The target is a DUF5133 domain-containing protein from Streptomyces.

Target sequence: MLLPDRHLVADLLSRYRAWERLVLADPLDTTTRSRFEDVAYTLCVLMGQRTAREAIVKAEAYLRRIKPVPIFPEGTERVGPGVGDRP

Starting nanobody, numbered sequentially along the chain: QVQLQESGGGLVQAGGSLRLSCAASGISIRGHMIAWYRQTPGKQRERIAIILLSGKANYVDSVKGRFTISRDDAKNTMYLQMNSLIPEDTAVYYCNLFLRINLSRDDFWGRGTQVTVSS

In silico complex, binder last:
């Protein structure tokens, strides 16, 4: 099975976009940049792509092709960009 | 020069267990995501286990509950504990290190180790 968990991909994509906005707002914040880079790297790995841009395209296509099941993985919570968990 | 070396494969009876090891040299595995893949002849390589940056492991359904991926960053080694093996687990197993560079990834792969499960 080559396809990643759909809920994980959706969560990572949401975090990517949120962290991207925060990096653009304060490009010198090293913590925010580190969190953004972690999410980008994780998406690249999970989607099998060499760049974040390609990984985002693949992630979006993946989510559109497969009807979402609204079940959240246990032990994973999203309360804001990168709060608590590294991707 | 980066090298990954798998070990621990072999022939095992159905219901048995094996522990695969993958020693890295030339690069630290710390800070990188790691995974195990397997491949049967004529099929594409399948990712079966991965450790995320959080430390959380993800598995394909066919091995969940039977296989455990782990890492020891101090020993620069990753592992795959395989329990309750079935003949369908017969494959070449590869470890994989996902290199972290500039928001992109490059892979390093081991040479593979054969696991054969007899019924």
């Amino acid at each position: 099975m080559l396809l990643p968990d759909r809920h994980l991909v959706a969560d990572l994509l949401s975090r990517y976009r949120a962290w991207e906005r925060l990096v653009l707002a304060d490009p010198l914040d090293t913590t925010t940049r580190s969190r953004f880079e972690d999410v980008a790297y994780t998406l690249c790995v999970l989607m099998g792509q060499r760049t974040a841009r390609e990984a985002i395209v693949k992630a979006e296509a993946y989510l559109r092709r497969i009807k979402p099941v609204p079940i959240f993985p246990e032990g994973t919570e999203r309360v804001g960009p990168g709060v608590g968990d590294r991707p | 020069q980066v090298q990954l070396q798998e070990s621990g494969g072999g022939l095992v009876q159905a219901g048995g267990s094996l522990r695969l090891s993958c020693a890295a040299s030339g690069i630290s595995i710390r800070g990188h995501m790691i995974a195990w893949y397997r491949q049967t002849p004529g099929k594409q390589r399948e990712r079966i286990a991965i450790i995320l940056l959080s430390g959380k492991a993800n598995y394909v359904d066919s091995v969940k509950g039977r296989f455990t991926i782990s890492r020891d960053d101090a020993k620069n080694t990753m592992y795959l504990q395989m329990n309750s093996l079935i003949p369908e687990d017969t494959a070449v197993y590869y470890c994989n290190l996902f290199l972290r560079i500039n928001l992109s990834r490059d892979d390093f792969w081991g040479r593979g180790t054969q696991v054969t499960v007899s019924s």

All structures and outcomes here were computed rather than measured, with each change in binding reflecting how a predictive model rated that variant's interface.

## Design 1

S54G/N58G/D106E was strongly disfavored by the calculation, and no reliable binding pose emerged. In the starting nanobody, CDR2 Ser54 made a backbone hydrogen bond with the target's terminal Pro87, Asn58 only grazed target Asp5 and Leu8, and CDR3 Asp106 formed a salt bridge with target Arg50. The glycines may have loosened CDR2, or the longer glutamate may have misplaced the charge.

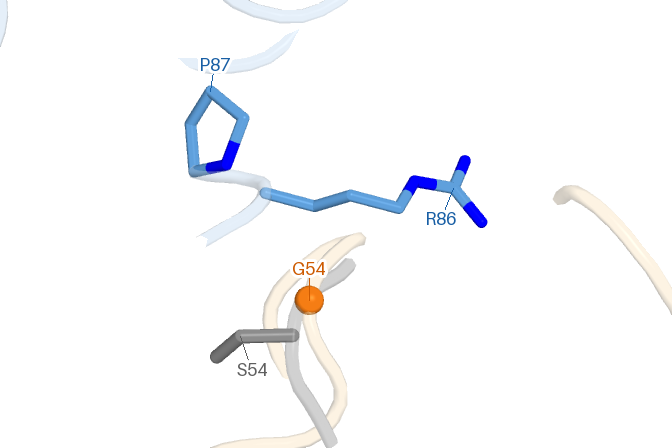
S54G laid onto the earlier pose near target Arg86 and Pro87, with the old side chain gray, the new one orange and target residues blue. Only one of the repeated predictions is pictured each time, with dashes for its possible hydrogen bonds; some don't hold up in repeat predictions, and the text doesn't count them.

## Design 2

The predicted effect of L53H was negative. CDR2 Leu53 had packed against target Asp38, Tyr41 and Arg86 and shared a backbone hydrogen bond with Pro87. With histidine the complex became uncertain, suggesting that a polar ring suited this spot less well than an aliphatic chain.

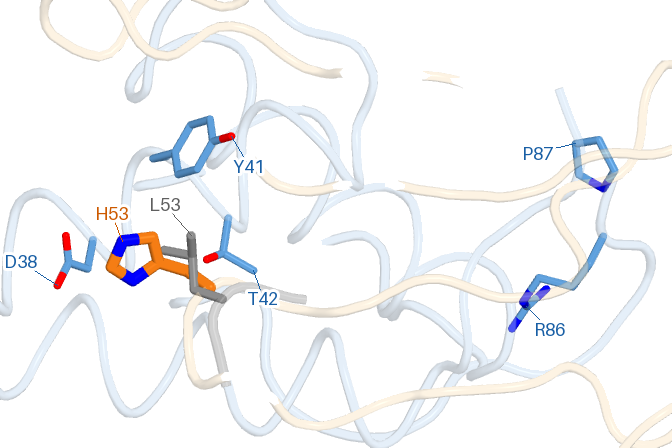
L53H with target Asp38, Tyr41, Thr42, Arg86 and Pro87.

## Design 3

R100S/S104G was computed to be highly unfavorable, leaving the nanobody without a convincing placement. In CDR3, Arg100 had formed a salt bridge with target Asp38 and lain against Tyr41, while Ser104 had hydrogen-bonded to the backbone of target Arg50. Serine lacks arginine's reach and charge, and glycine has no hydroxyl, so either loss could have mattered.

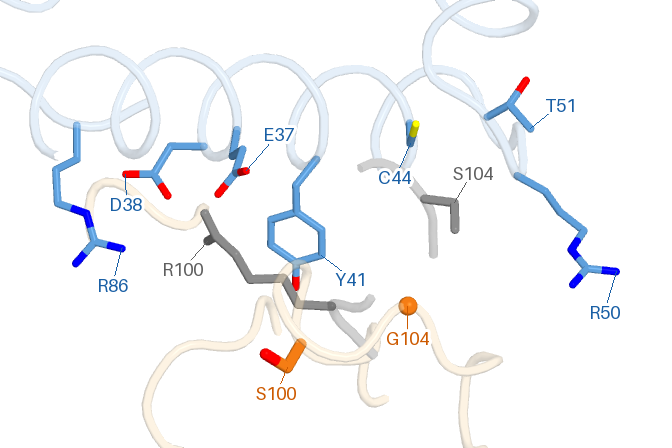
R100S/S104G laid onto the earlier pose, with target Glu37, Asp38, Tyr41 and Arg50 among the residues drawn.

## Design 4

F98H was computed to be about neutral. Histidine kept this CDR3 position's hydrogen bond between its backbone and target Tyr41, along with its contact with Val45, but lost phenylalanine's packing against Tyr41. That packing was apparently dispensable here.

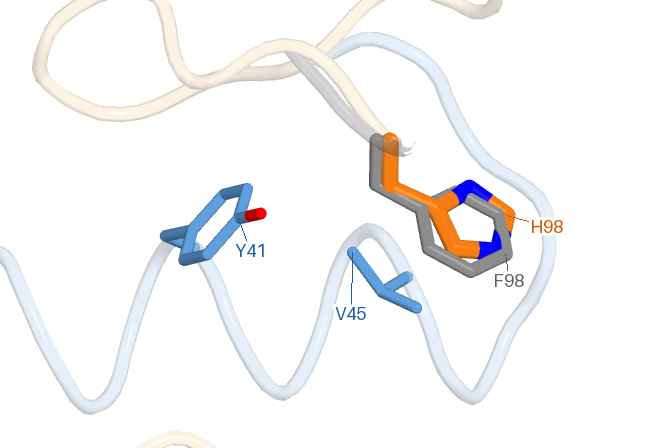
F98H beside target Tyr41 and Val45.

## Design 5

L53M/S54G/F98Y made little difference to the prediction. Met53 kept only the contact with target Tyr41, and the backbone bonds from positions 53 and 54 to Pro87 disappeared. Tyr98 reproduced phenylalanine's contacts, while binder Leu52 gained one with target Leu46. The target's tail therefore seemed unnecessary, although gains and losses may have canceled.

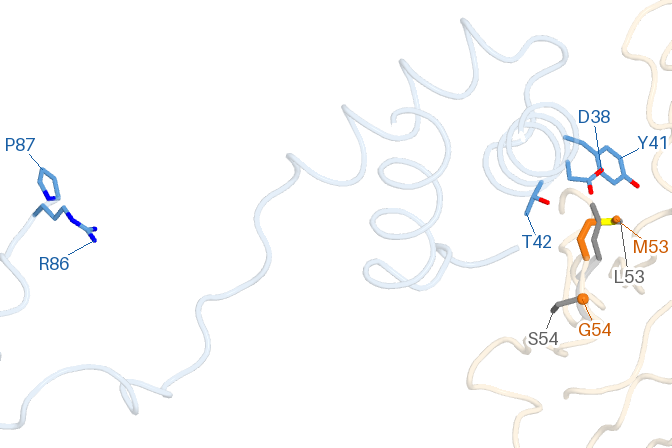
L53M/S54G with target Asp38, Tyr41, Thr42, Arg86 and Pro87.

## Design 6

The calculation heavily disfavored F98P/R100P and gave no dependable pose. Phe98 had engaged target Tyr41 and Val45, and Arg100 had paired with Asp38. Besides removing both side chains, the prolines eliminated backbone NH groups and probably distorted CDR3.

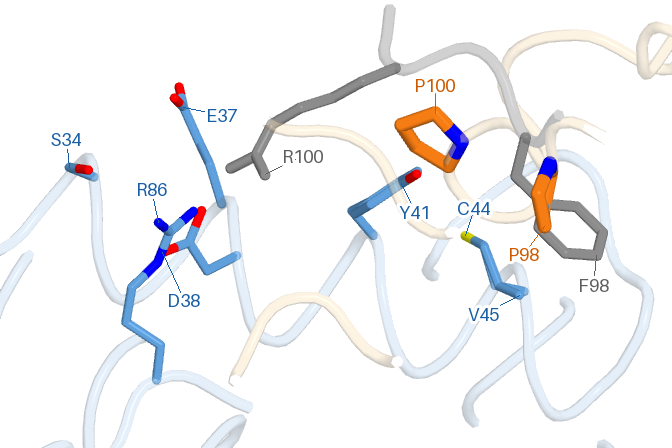
F98P/R100P laid onto the earlier pose, with target residues including Asp38, Tyr41 and Val45.

## Design 7

For L103F, the predicted effect was negligible. CDR3 Leu103 had rested on target Glu37 and Ala40, whereas phenylalanine lay on Ala40 and Cys44. The larger side chain shifted its contacts along the helix without evident benefit.

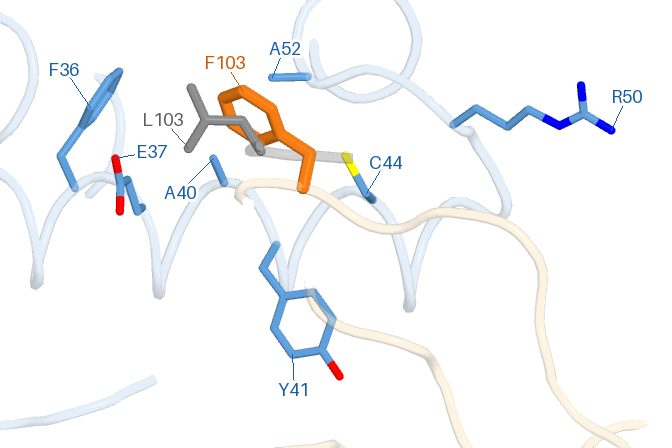
L103F among target residues including Glu37, Ala40 and Cys44.

## Design 8

F98Y/L103A was favored by the calculation and became the current lead. Tyr98 preserved the hydrogen bond to target Tyr41 and the packing on Tyr41 and Val45. Ala103 still touched Glu37 but no longer reached Ala40. These contacts did not explain the gain, and this design alone could not assign it to either mutation.

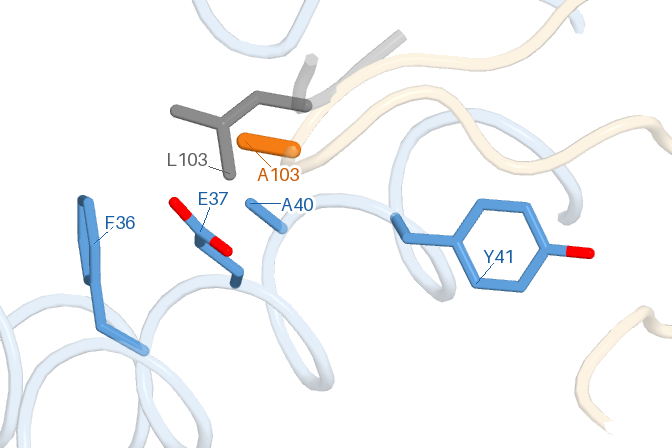
L103A with target Phe36, Glu37, Ala40 and Tyr41.

## Design 9

Added to the current lead, D107M was computed to be unfavorable. Neither residue at this CDR3 position held a steady contact with the target. Framework Glu46 and Arg47 gained packing on target Leu2 and Leu46, respectively, but binder Arg100 came close to target Arg86. Repulsion between the arginines, with one less negative charge on the loop, may have contributed.

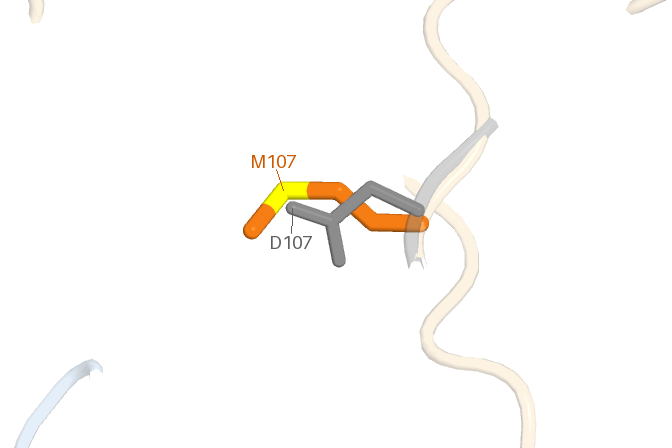
D107M with the old binder laid onto the new pose and no target residue near enough to draw.

## Design 10

R100Y had a large negative predicted effect, and the binding mode could no longer be trusted. Tyrosine could in principle pack against target Tyr41, but could not replace the salt bridge to Asp38. As a lone mutation, it gave direct evidence for the importance of Arg100, probably through its charge and reach.

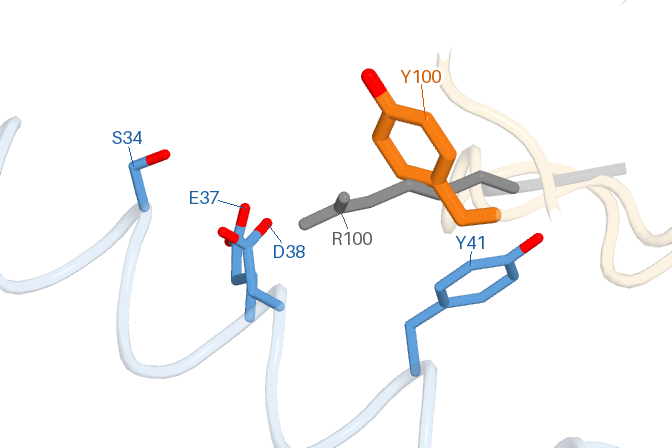
R100Y laid onto the earlier pose near target Ser34, Glu37, Asp38 and Tyr41.

## Design 11

M33V/L53R/R105V was strongly disfavored by the calculation, with no well-defined complex. In the current lead, CDR1 Met33 covered target Tyr41, Thr42 and Val45, and Leu53 lay against Asp38 and Tyr41. CDR3 Arg105 stretched over Tyr41, Cys44 and Val45 and hydrogen-bonded to the backbone of the Gly48–Arg50 loop. The valines were probably too short to cover this surface, though the new charge at 53 could also have been responsible.

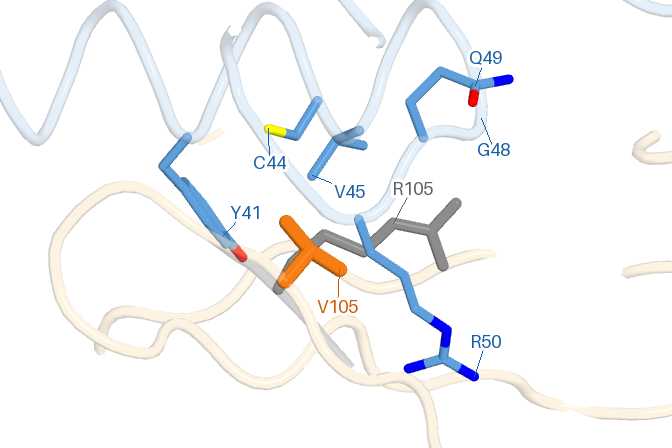
R105V with target Tyr41, Cys44, Val45, Gly48, Gln49 and Arg50.

## Design 12

The predicted effect of I50S/A103F/R105G was sharply negative, and the pose was unresolved. CDR2 Ile50 had only brushed target Leu2, Val45 and Leu46, and Ala103 had touched Glu37. Since Phe103 was tolerated in design 7, likelier causes were the loss of Arg105's broad contact surface or a disturbance of the nanobody's own packing around Ile50.

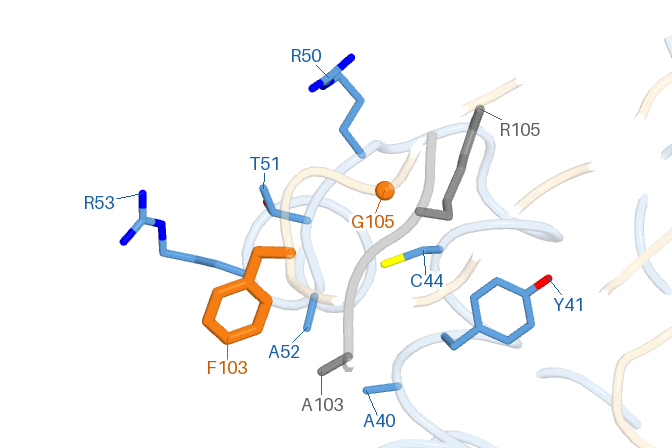
A103F/R105G laid onto the earlier pose, with target residues including Ala40, Tyr41, Cys44 and Arg50.

## Design 13

L53N/L99K was computed to be unfavorable. Asn53 made only glancing contact with target Asp38 and Tyr41, where leucine had packed. CDR3 position 99 hardly reached Tyr41 as either leucine or lysine. The result was consistent with a preference for a nonpolar residue at 53, although the lysine may have contributed.

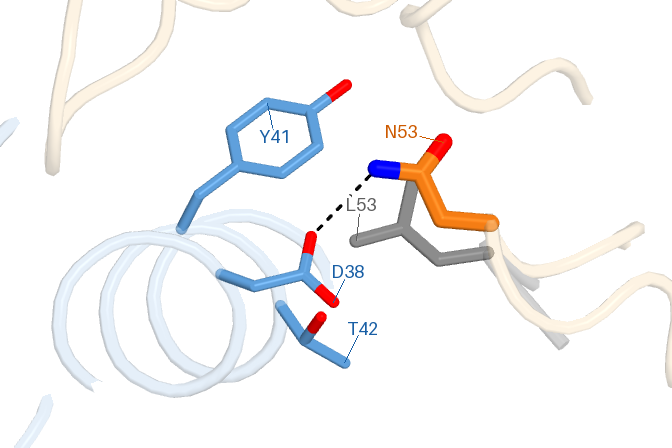
L53N beside target Asp38, Tyr41 and Thr42.

## Design 14

The calculation favored S54A/A103L/R105Y, which took over as the current lead. Tyr105 gave up arginine's hydrogen bonds to the target loop but packed across Tyr41, Cys44, Val45 and Arg50. Binder Asp107 gained a salt bridge with target Arg50, perhaps helped by the removal of a competing positive charge. Leu103 touched target Phe36, Glu37 and Ala40, while position 54 remained without steady contact. No single mutation could be credited.

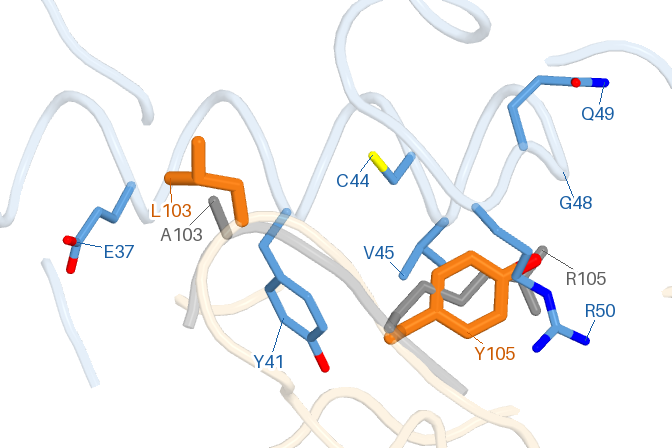
A103L/R105Y with the old binder laid onto the new pose, near target residues including Glu37, Tyr41, Cys44, Val45 and Arg50.

## Design 15

L103A had a positive predicted effect and became the current lead. Alanine lost the contacts with target Phe36 and Ala40, kept Glu37 and gained a backbone-to-backbone hydrogen bond with Tyr41. The backbone of binder Tyr105 also bonded to target Arg50. The small side chain probably let CDR3 settle closer to the helix, and the result suggested that design 14 owed its gain to S54A, R105Y or both.

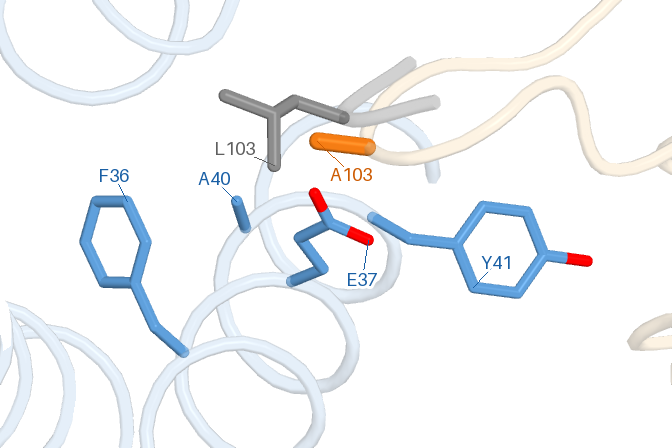
L103A with target Phe36, Glu37, Ala40 and Tyr41.

## Design 16

N58R/Y98R/R100M was computed to be very unfavorable and yielded no credible pose. Asn58 had been peripheral, Tyr98 had packed on target Tyr41 and Val45, and Arg100 had bonded to both Asp38 and the Glu37 backbone. Methionine could make neither side-chain bond, which fitted the earlier results at 100, but the two new arginines may have added to the penalty.

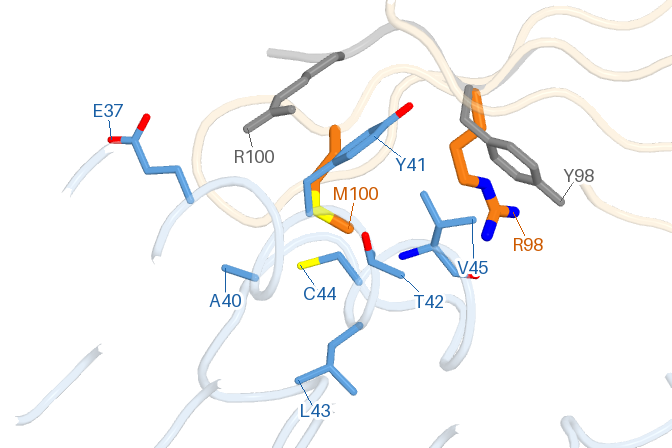
Y98R/R100M laid onto the earlier pose, with target residues including Glu37, Tyr41 and Val45.

## The final design and the target's preferences

Design 15 was the best overall, carrying S54A/F98Y/L103A/R105Y. The calculation favored it over the start by a large margin, and its interface was predicted with confidence.

Final sequence: QVQLQESGGGLVQAGGSLRLSCAASGISIRGHMIAWYRQTPGKQRERIAIILLAGKANYVDSVKGRFTISRDDAKNTMYLQMNSLIPEDTAVYYCNLYLRINASYDDFWGRGTQVTVSS

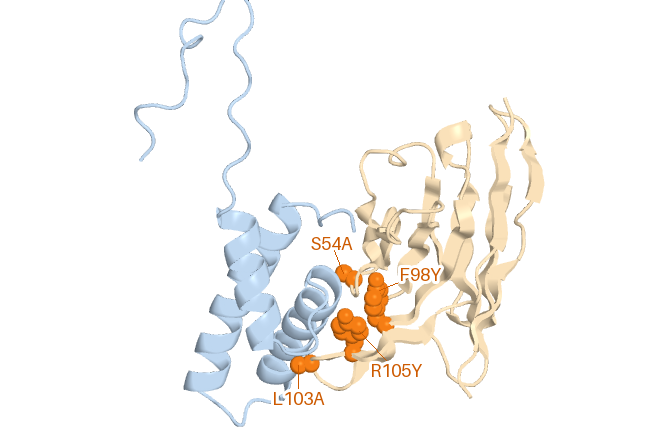
The final complex, with the target pale blue, the binder pale orange and side chains that differ from the start as orange spheres.

The predictions favored a binder that covered the target's helical face from Glu37 to Leu46, centered on Tyr41 and Val45. Binder Met33, Leu53, Tyr98 and Tyr105 supplied much of that cover. Nonpolar leucine or methionine suited position 53, the rings tried at 98 were all tolerated, and a large side chain appeared useful at 105. At 103, alanine was preferred to leucine, apparently for the backbone bonding it allowed.

Complementary charges flanked this patch. Arg100 paired with target Asp38, and every design that replaced it was strongly disfavored. Asp106 and Asp107 paired with target Arg50, whose backbone also bonded to Ser104. Framework Glu46, Arg47 and Val60, with CDR2 Leu52, extended the interface over target Leu2, Leu8 and Leu46, while the final design did without the target's C-terminal tail.

The predictions argued against replacing Arg100, putting a polar residue at 53, or exchanging Asp107 for a hydrophobic residue. Prolines in CDR3 and small residues at 105 also looked risky, though they were tested only alongside other mutations.